# Fitting a minibinder to an EcsC family protein

The site on this bacterial EcsC family protein mixes nonpolar side chains with acidic and basic ones, spread over helices and loops. A binder has to cover the oily patches while accommodating nearby charges of both signs, which are costly to strip of water.

Target sequence: MKWSLFKKIRKDGSETAKGAENLNQQSEKNNSERADEIFLEKVNERRQEDPLVGAKIGAKELVGNLINGMKDSKGVHIESLISILGSLAGYACQASLRKEYIENRGLQENQVFVILEGANGSRYYFGDMINKPLAEDQMSVWSLAAGMAHHLGCSQFPDLDDIFKHVTSTVGQDSYGIPRIPEEHKPGDIPYEYVANLWPMFLRTAERYCASPLEWPVMGGMALQEVIQWGKDVLNPQLALSIAMECAIPMAKADIKIKLEV

The starting design, an 83-residue minibinder, met this surface with two strands and two helices.

Starting sequence: DRRRYRDEDGRGYYQVGDTSERQLKKIIALLFPDDLEDSDDPEEVREYGRRLLAAAQTRARTMNAPDNEFLQSLMKKARKILS

Modelled complex:
Amino acid sequence: MKWSLFKKIRKDGSETAKGAENLNQQSEKNNSERADEIFLEKVNERRQEDPLVGAKIGAKELVGNLINGMKDSKGVHIESLISILGSLAGYACQASLRKEYIENRGLQENQVFVILEGANGSRYYFGDMINKPLAEDQMSVWSLAAGMAHHLGCSQFPDLDDIFKHVTSTVGQDSYGIPRIPEEHKPGDIPYEYVANLWPMFLRTAERYCASPLEWPVMGGMALQEVIQWGKDVLNPQLALSIAMECAIPMAKADIKIKLEV
Amino acid sequence: DRRRYRDEDGRGYYQVGDTSERQLKKIIALLFPDDLEDSDDPEEVREYGRRLLAAAQTRARTMNAPDNEFLQSLMKKARKILS
């Protein structure tokens, strides 16, 4: 997978250049920034009537960018796309709480998470606060993805408790975060690599559109809804849901070294 | 005429149409759930035009697709409203 295809998100321009060509570049940058401001003002206005409109827009942009970056002569491998989104949505549960409660509000890590250390020195973030946006809230990653599968006619769902128990049993082992996916449906990479390489792209979209960090898991769950529905004729929604949650649950609780974009 | 495909190992692939057009249409519907183009209030019509233009310009930039036909048609519609 070519990770560089996903690193291209607009960054603030340099303030050092002066000159006629620099003035033309500055004028085009100012027009683009004004269009962005007007666009985001409309998003904020719509939030008054649709509080989650930012998460909805972010989810659609995220899916579109992933599809464009992943497609090749065969199209898009649906199991891989589901695994990416499940991994990112799961990790968003931990990252959103860290941003909101630790970074913004100054709480200590042990006030937000139940911290576990494995014998190999690895760390894991457990606790009720993570499980709420992951699986328990009405707008949790699980509820959003399962709701779409149900809408598409799925009557049998994965045993979520079994997935949680399996993930817990792998704490401190090299097998942690390896989803139990049938060989014929194996994604192109493991969840850790997806989060480590793609989290910066997810975060830029989430920060642009979500009203608060607490919407980040919701944006991820809505992106999963899009892809479960989009891929329904290629990948059974029940299996898509299983793959999503096999990826999301371990990534919500993992200590992931995010790779720098330079 | 099918938009799905399985390779020789049974892996499922989905043939991708113009994803930017589909996602942009959905985003526009979220921002503009009501069509205000025919409103009796001239200021509502102008504000709709300004915001439609901004949405199309933002999507063309963020998708690196300045020549996308759907986005260009939206910009043309918006500029006509504002003229």

All structures and binding outcomes described here were computed, not measured. Each variant was compared with the working design, the highest-ranked sequence up to that point.

## The second helix and the strands

Thr62Arg raised predicted affinity sharply. On the binder's second helix, threonine had only grazed target Glu61. The longer arginine formed a salt bridge with that glutamate and lay against target Arg208, despite their shared positive charge. Reaching the carboxylate probably outweighed the repulsion, although contacts along the binder's strands also shifted. The change entered the working design.

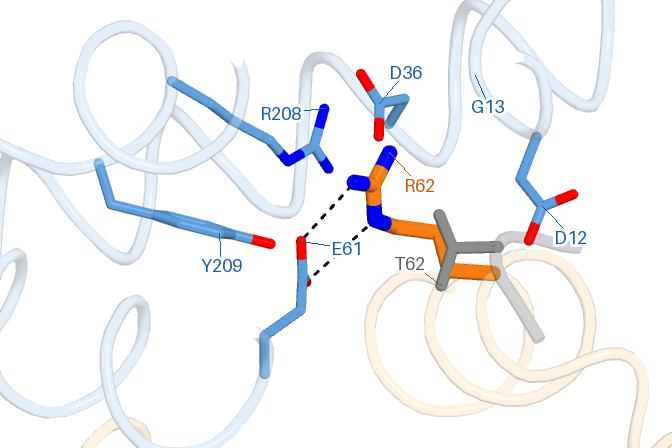
Thr62Arg near target Glu61, Arg208 and Tyr209, with the old side chain gray, the new one orange and target residues blue. Dashes in these pictures mark polar contacts in a single prediction; a bond that most other predictions lack is treated as absent in the text.

Arg4Gly, in the first strand, ranked higher and was carried forward. Arginine had rested on target Val234, which glycine hardly reached. Elsewhere, however, binder Arg6 gained a salt bridge to target Glu79 and a hydrogen bond to the Val234 backbone, while binder Gly12 paired its backbone with that of target Ile78. Removing a side chain may have let the strands settle more favorably, a reminder to look beyond the altered residue.

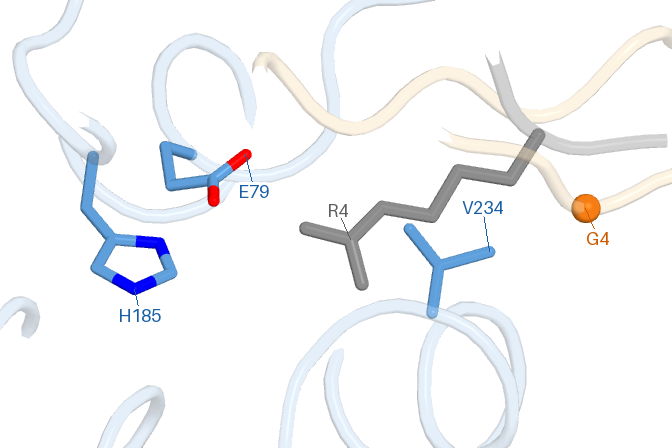
Arg4Gly with target Glu79, His185 and Val234.

Arg11Gln, in the second strand, was predicted to be deleterious. Glutamine preserved arginine's contact with target His77 and added hydrogen bonds to that histidine and the backbone of target Glu184. Meanwhile, binder Thr19 lost contact with target Ile67, and binder Arg61 lost a hydrogen bond to the backbone of target Ser32. New hydrogen bonds largely replace bonds to water, so the gains may not have covered the losses. Arg11 stayed.

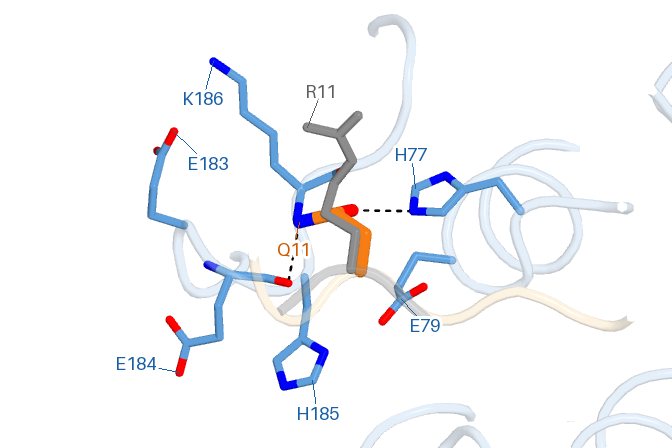
Arg11Gln beside target His77, Glu79 and Glu184.

With Ala54Phe, predicted affinity fell steeply, and alanine was retained. Both side chains sat against target Ala35 and Ile38, so the ring found no new partner, while binder Arg51 drew away from target Lys42. The second helix probably approached the target too closely here to accommodate so much bulk.

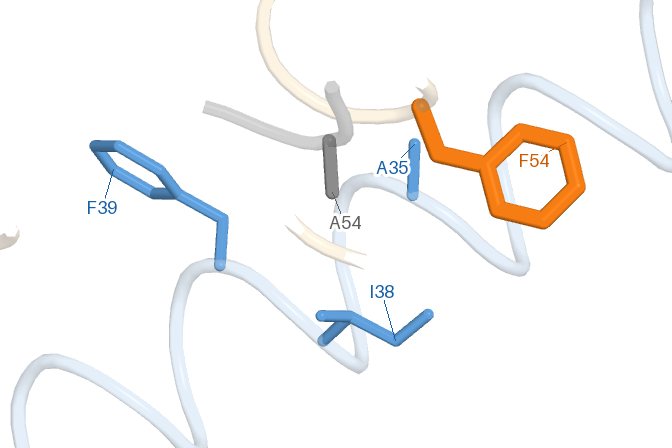
Ala54Phe facing target Ala35, Ile38 and Phe39.

## The loop between the helices and the second strand

Pro33Glu ranked far lower and was set aside. Proline, in the loop after the binder's first helix, had leaned on target Arg46. Glutamate maintained that contact and added a salt bridge, but contacts along the second helix disappeared, including the hydrogen bond from binder Arg59 to target Tyr209. Proline restricts backbone motion, and that stiffness may have been worth more than a charge pair.

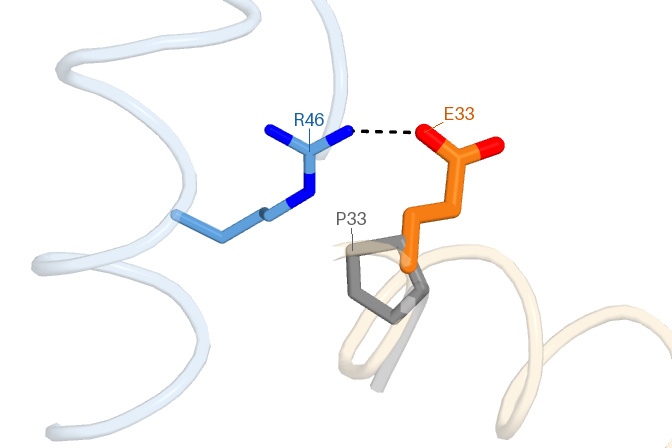
Pro33Glu next to target Arg46.

Tyr13Arg was expected to hurt binding badly, so tyrosine remained in the second strand. Its ring had lain across target Lys74, Val76 and His77. Arginine gave up the Val76 contact, and the salt bridge between binder Asp7 and target Lys74 also vanished. A neutral aromatic face plausibly suited this target loop better than a flexible cation placed beside a lysine.

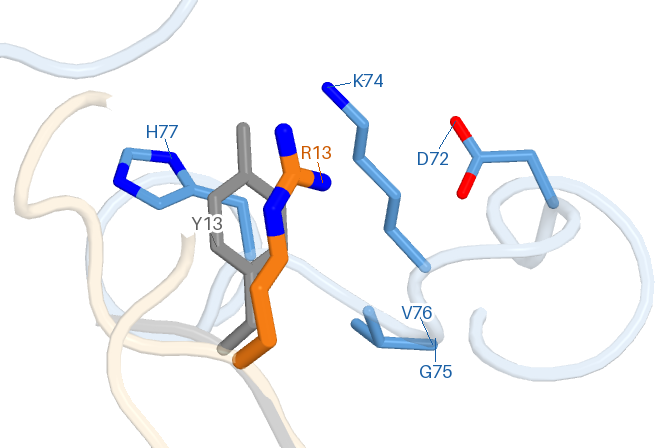
Tyr13Arg alongside target Lys74, Val76 and His77.

Pro33Ala caused a large decrease in predicted affinity and was not kept. Alanine scarcely reached target Arg46, where proline had fitted closely, and no other contacts changed. Since glutamate had also ranked far lower while holding on to Arg46, the likeliest shared explanation was the loss of proline's ring and the loop shape it imposed.

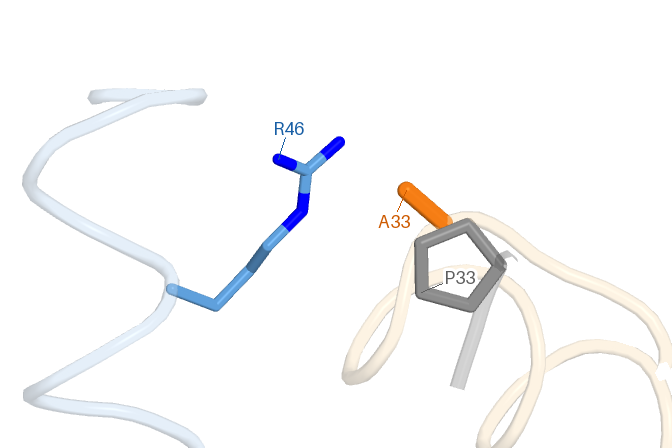
Pro33Ala with target Arg46.

## The helical face

Arg62Lys was predicted to be strongly deleterious, although it conserved the charge. In the working design, arginine had a salt bridge to target Glu61, a hydrogen bond to target Tyr209 and contact with target Arg208. Lysine had none of these and merely brushed target Asp36. Arginine's flat guanidinium group can stack and donate hydrogen bonds in several directions, which may explain why neither lysine nor threonine matched it. Arg62 was retained.

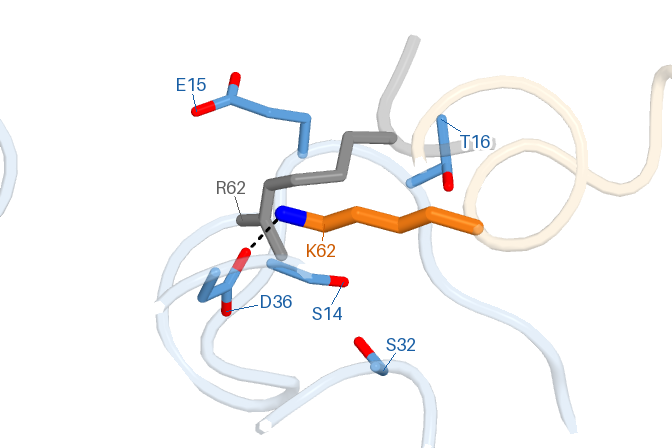
Arg62Lys near target Ser32 and Asp36, with the old binder overlaid on the new pose.

Leu31Trp ranked far below the working design and was dropped. From the first helix, leucine had nestled among target Phe39, Lys42, Val43 and Ile57, a largely nonpolar patch. The tryptophan variant could not be placed reliably on the target, so its contacts were unknown. An indole too large for the space was a reasonable, but unconfirmed, explanation.

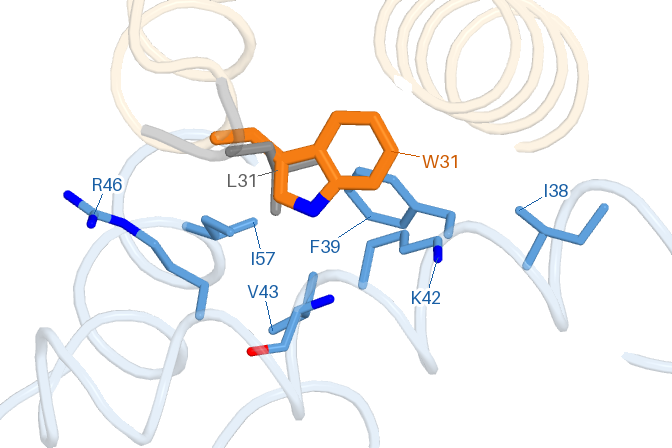
Leu31Trp among target Phe39, Lys42, Val43 and Ile57.

## Around target Trp230

Arg2Phe was predicted to be neutral. Near the binder's amino terminus, arginine had made only glancing contact with target Asp233, whereas phenylalanine lay against target Trp230. The strands gained some packing, but binder Arg6 lost its salt bridge to target Glu79. These effects may have cancelled, and the working design kept Arg2.

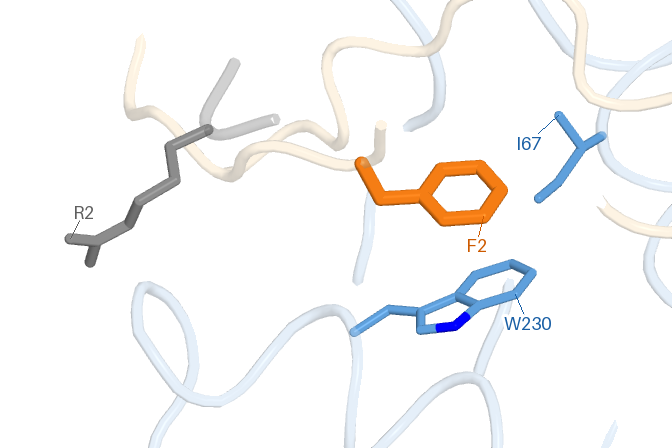
Arg2Phe with target Ile67 and Trp230, the old binder superimposed on the new pose.

Arg22Gln, in the first helix, left predicted affinity about the same and was not adopted. Arginine had rested against target Trp230, while glutamine found no lasting partner. Cations can interact favorably with aromatic rings, but this particular contact apparently contributed little.

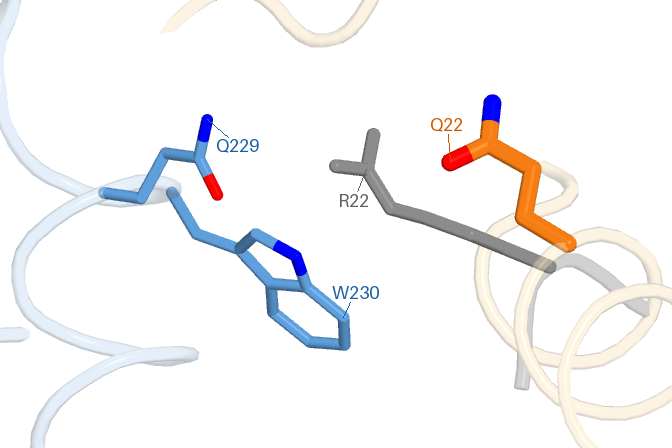
Arg22Gln near target Gln229 and Trp230.

## The flanks of the helices

Predicted affinity rose with Arg51Glu. On the second helix, arginine had touched target Ile38 and formed a salt bridge with target Glu45, but sat near the positive charge of target Lys42. Glutamate reversed the arrangement, pairing with Lys42 while lying close to Glu45. Each residue thus faced both attraction and repulsion, and the ranking suggested that Lys42 was the more influential neighbor. Glu51 joined the working design.

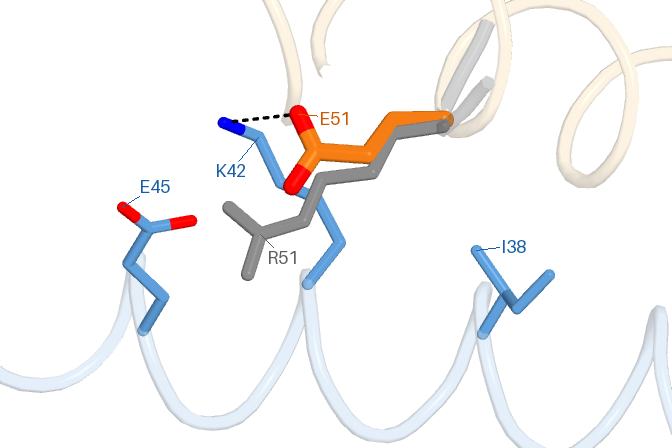
Arg51Glu beside target Ile38, Lys42 and Glu45.

Ser20Leu, in the first helix, was expected to help and was kept. Serine's hydrogen bond to target Asn68 gave way to faint contacts with target Gly64, Ile67 and Asn68, which hardly explained the improvement. The benefit may have been indirect: binder Gln23 now lay against target Trp230 and binder Arg6 against target Val234, although binder Tyr14 left target Ile78.

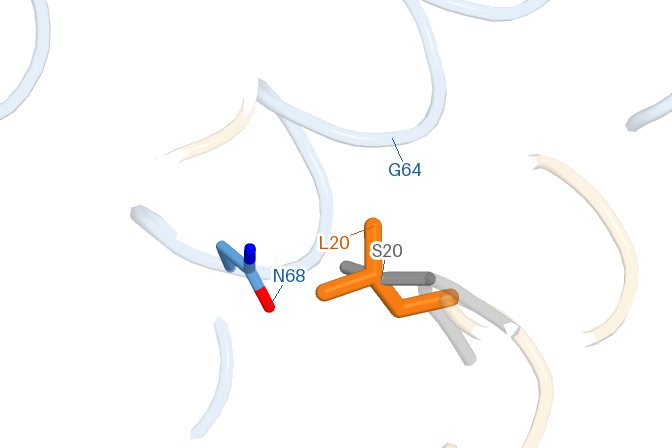
Ser20Leu opposite target Gly64 and Asn68.

Leu20His decreased predicted affinity, so leucine stayed. Histidine did not sustain even leucine's light contacts. Binder Tyr14 gained packing, but binder Thr19 and Gln23 parted from target Ile67 and Trp230, respectively. Leucine may have seated this stretch of helix better than either polar residue did.

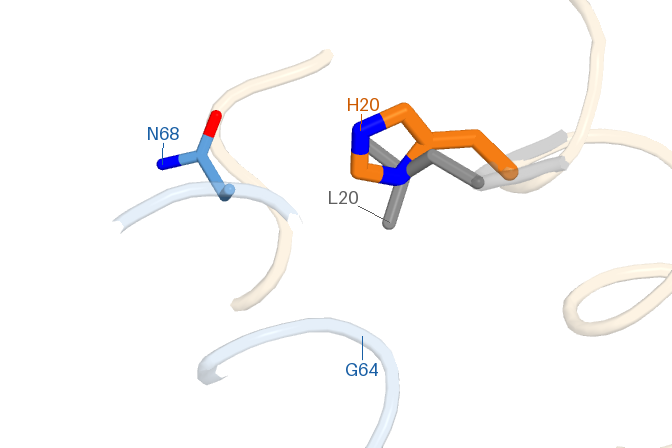
Leu20His opposite target Gly64 and Asn68.

## The whole interface

The best design carried Arg4Gly/Ser20Leu/Arg51Glu/Thr62Arg. It ranked far higher than the start, and its interface was predicted with confidence.

Final sequence: DRRGYRDEDGRGYYQVGDTLERQLKKIIALLFPDDLEDSDDPEEVREYGRELLAAAQTRARRMNAPDNEFLQSLMKKARKILS

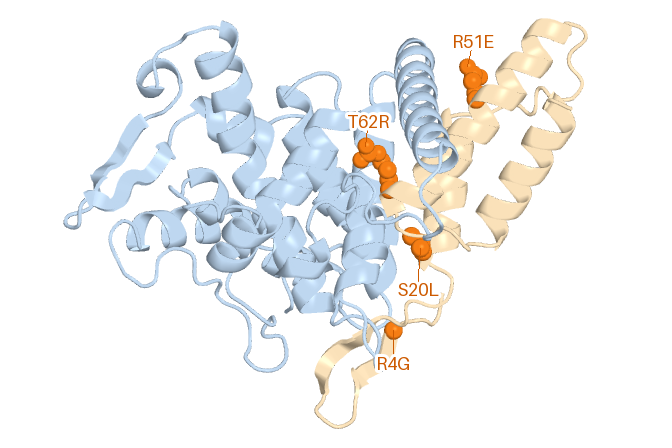
The final complex, with the target pale blue, the binder pale orange and side chains that differ from the start as orange spheres.

The predictions favored a binder whose Ile27, Leu30 and Leu31 covered the patch around target Ile57, with a small residue at binder position 54 and proline at 33. Along the strands, they favored backbone pairing through binder Gly12 and Tyr14, an aromatic ring at 13 and glycine at 4. Nonpolar leucine was preferred at 20, despite little direct contact.

Among charged residues, the predictions favored glutamate at binder position 51, facing target Lys42, and arginine at 62. In the final model Arg62 lay against target Glu61 and Arg208, while binder Arg59 supplied the salt bridge to Glu61. They disfavored large rings at binder positions 31 and 54, replacement of Pro33, glutamine at 11, arginine at 13, histidine at 20 and lysine at 62. An added hydrogen bond or salt bridge was not enough by itself to raise predicted affinity.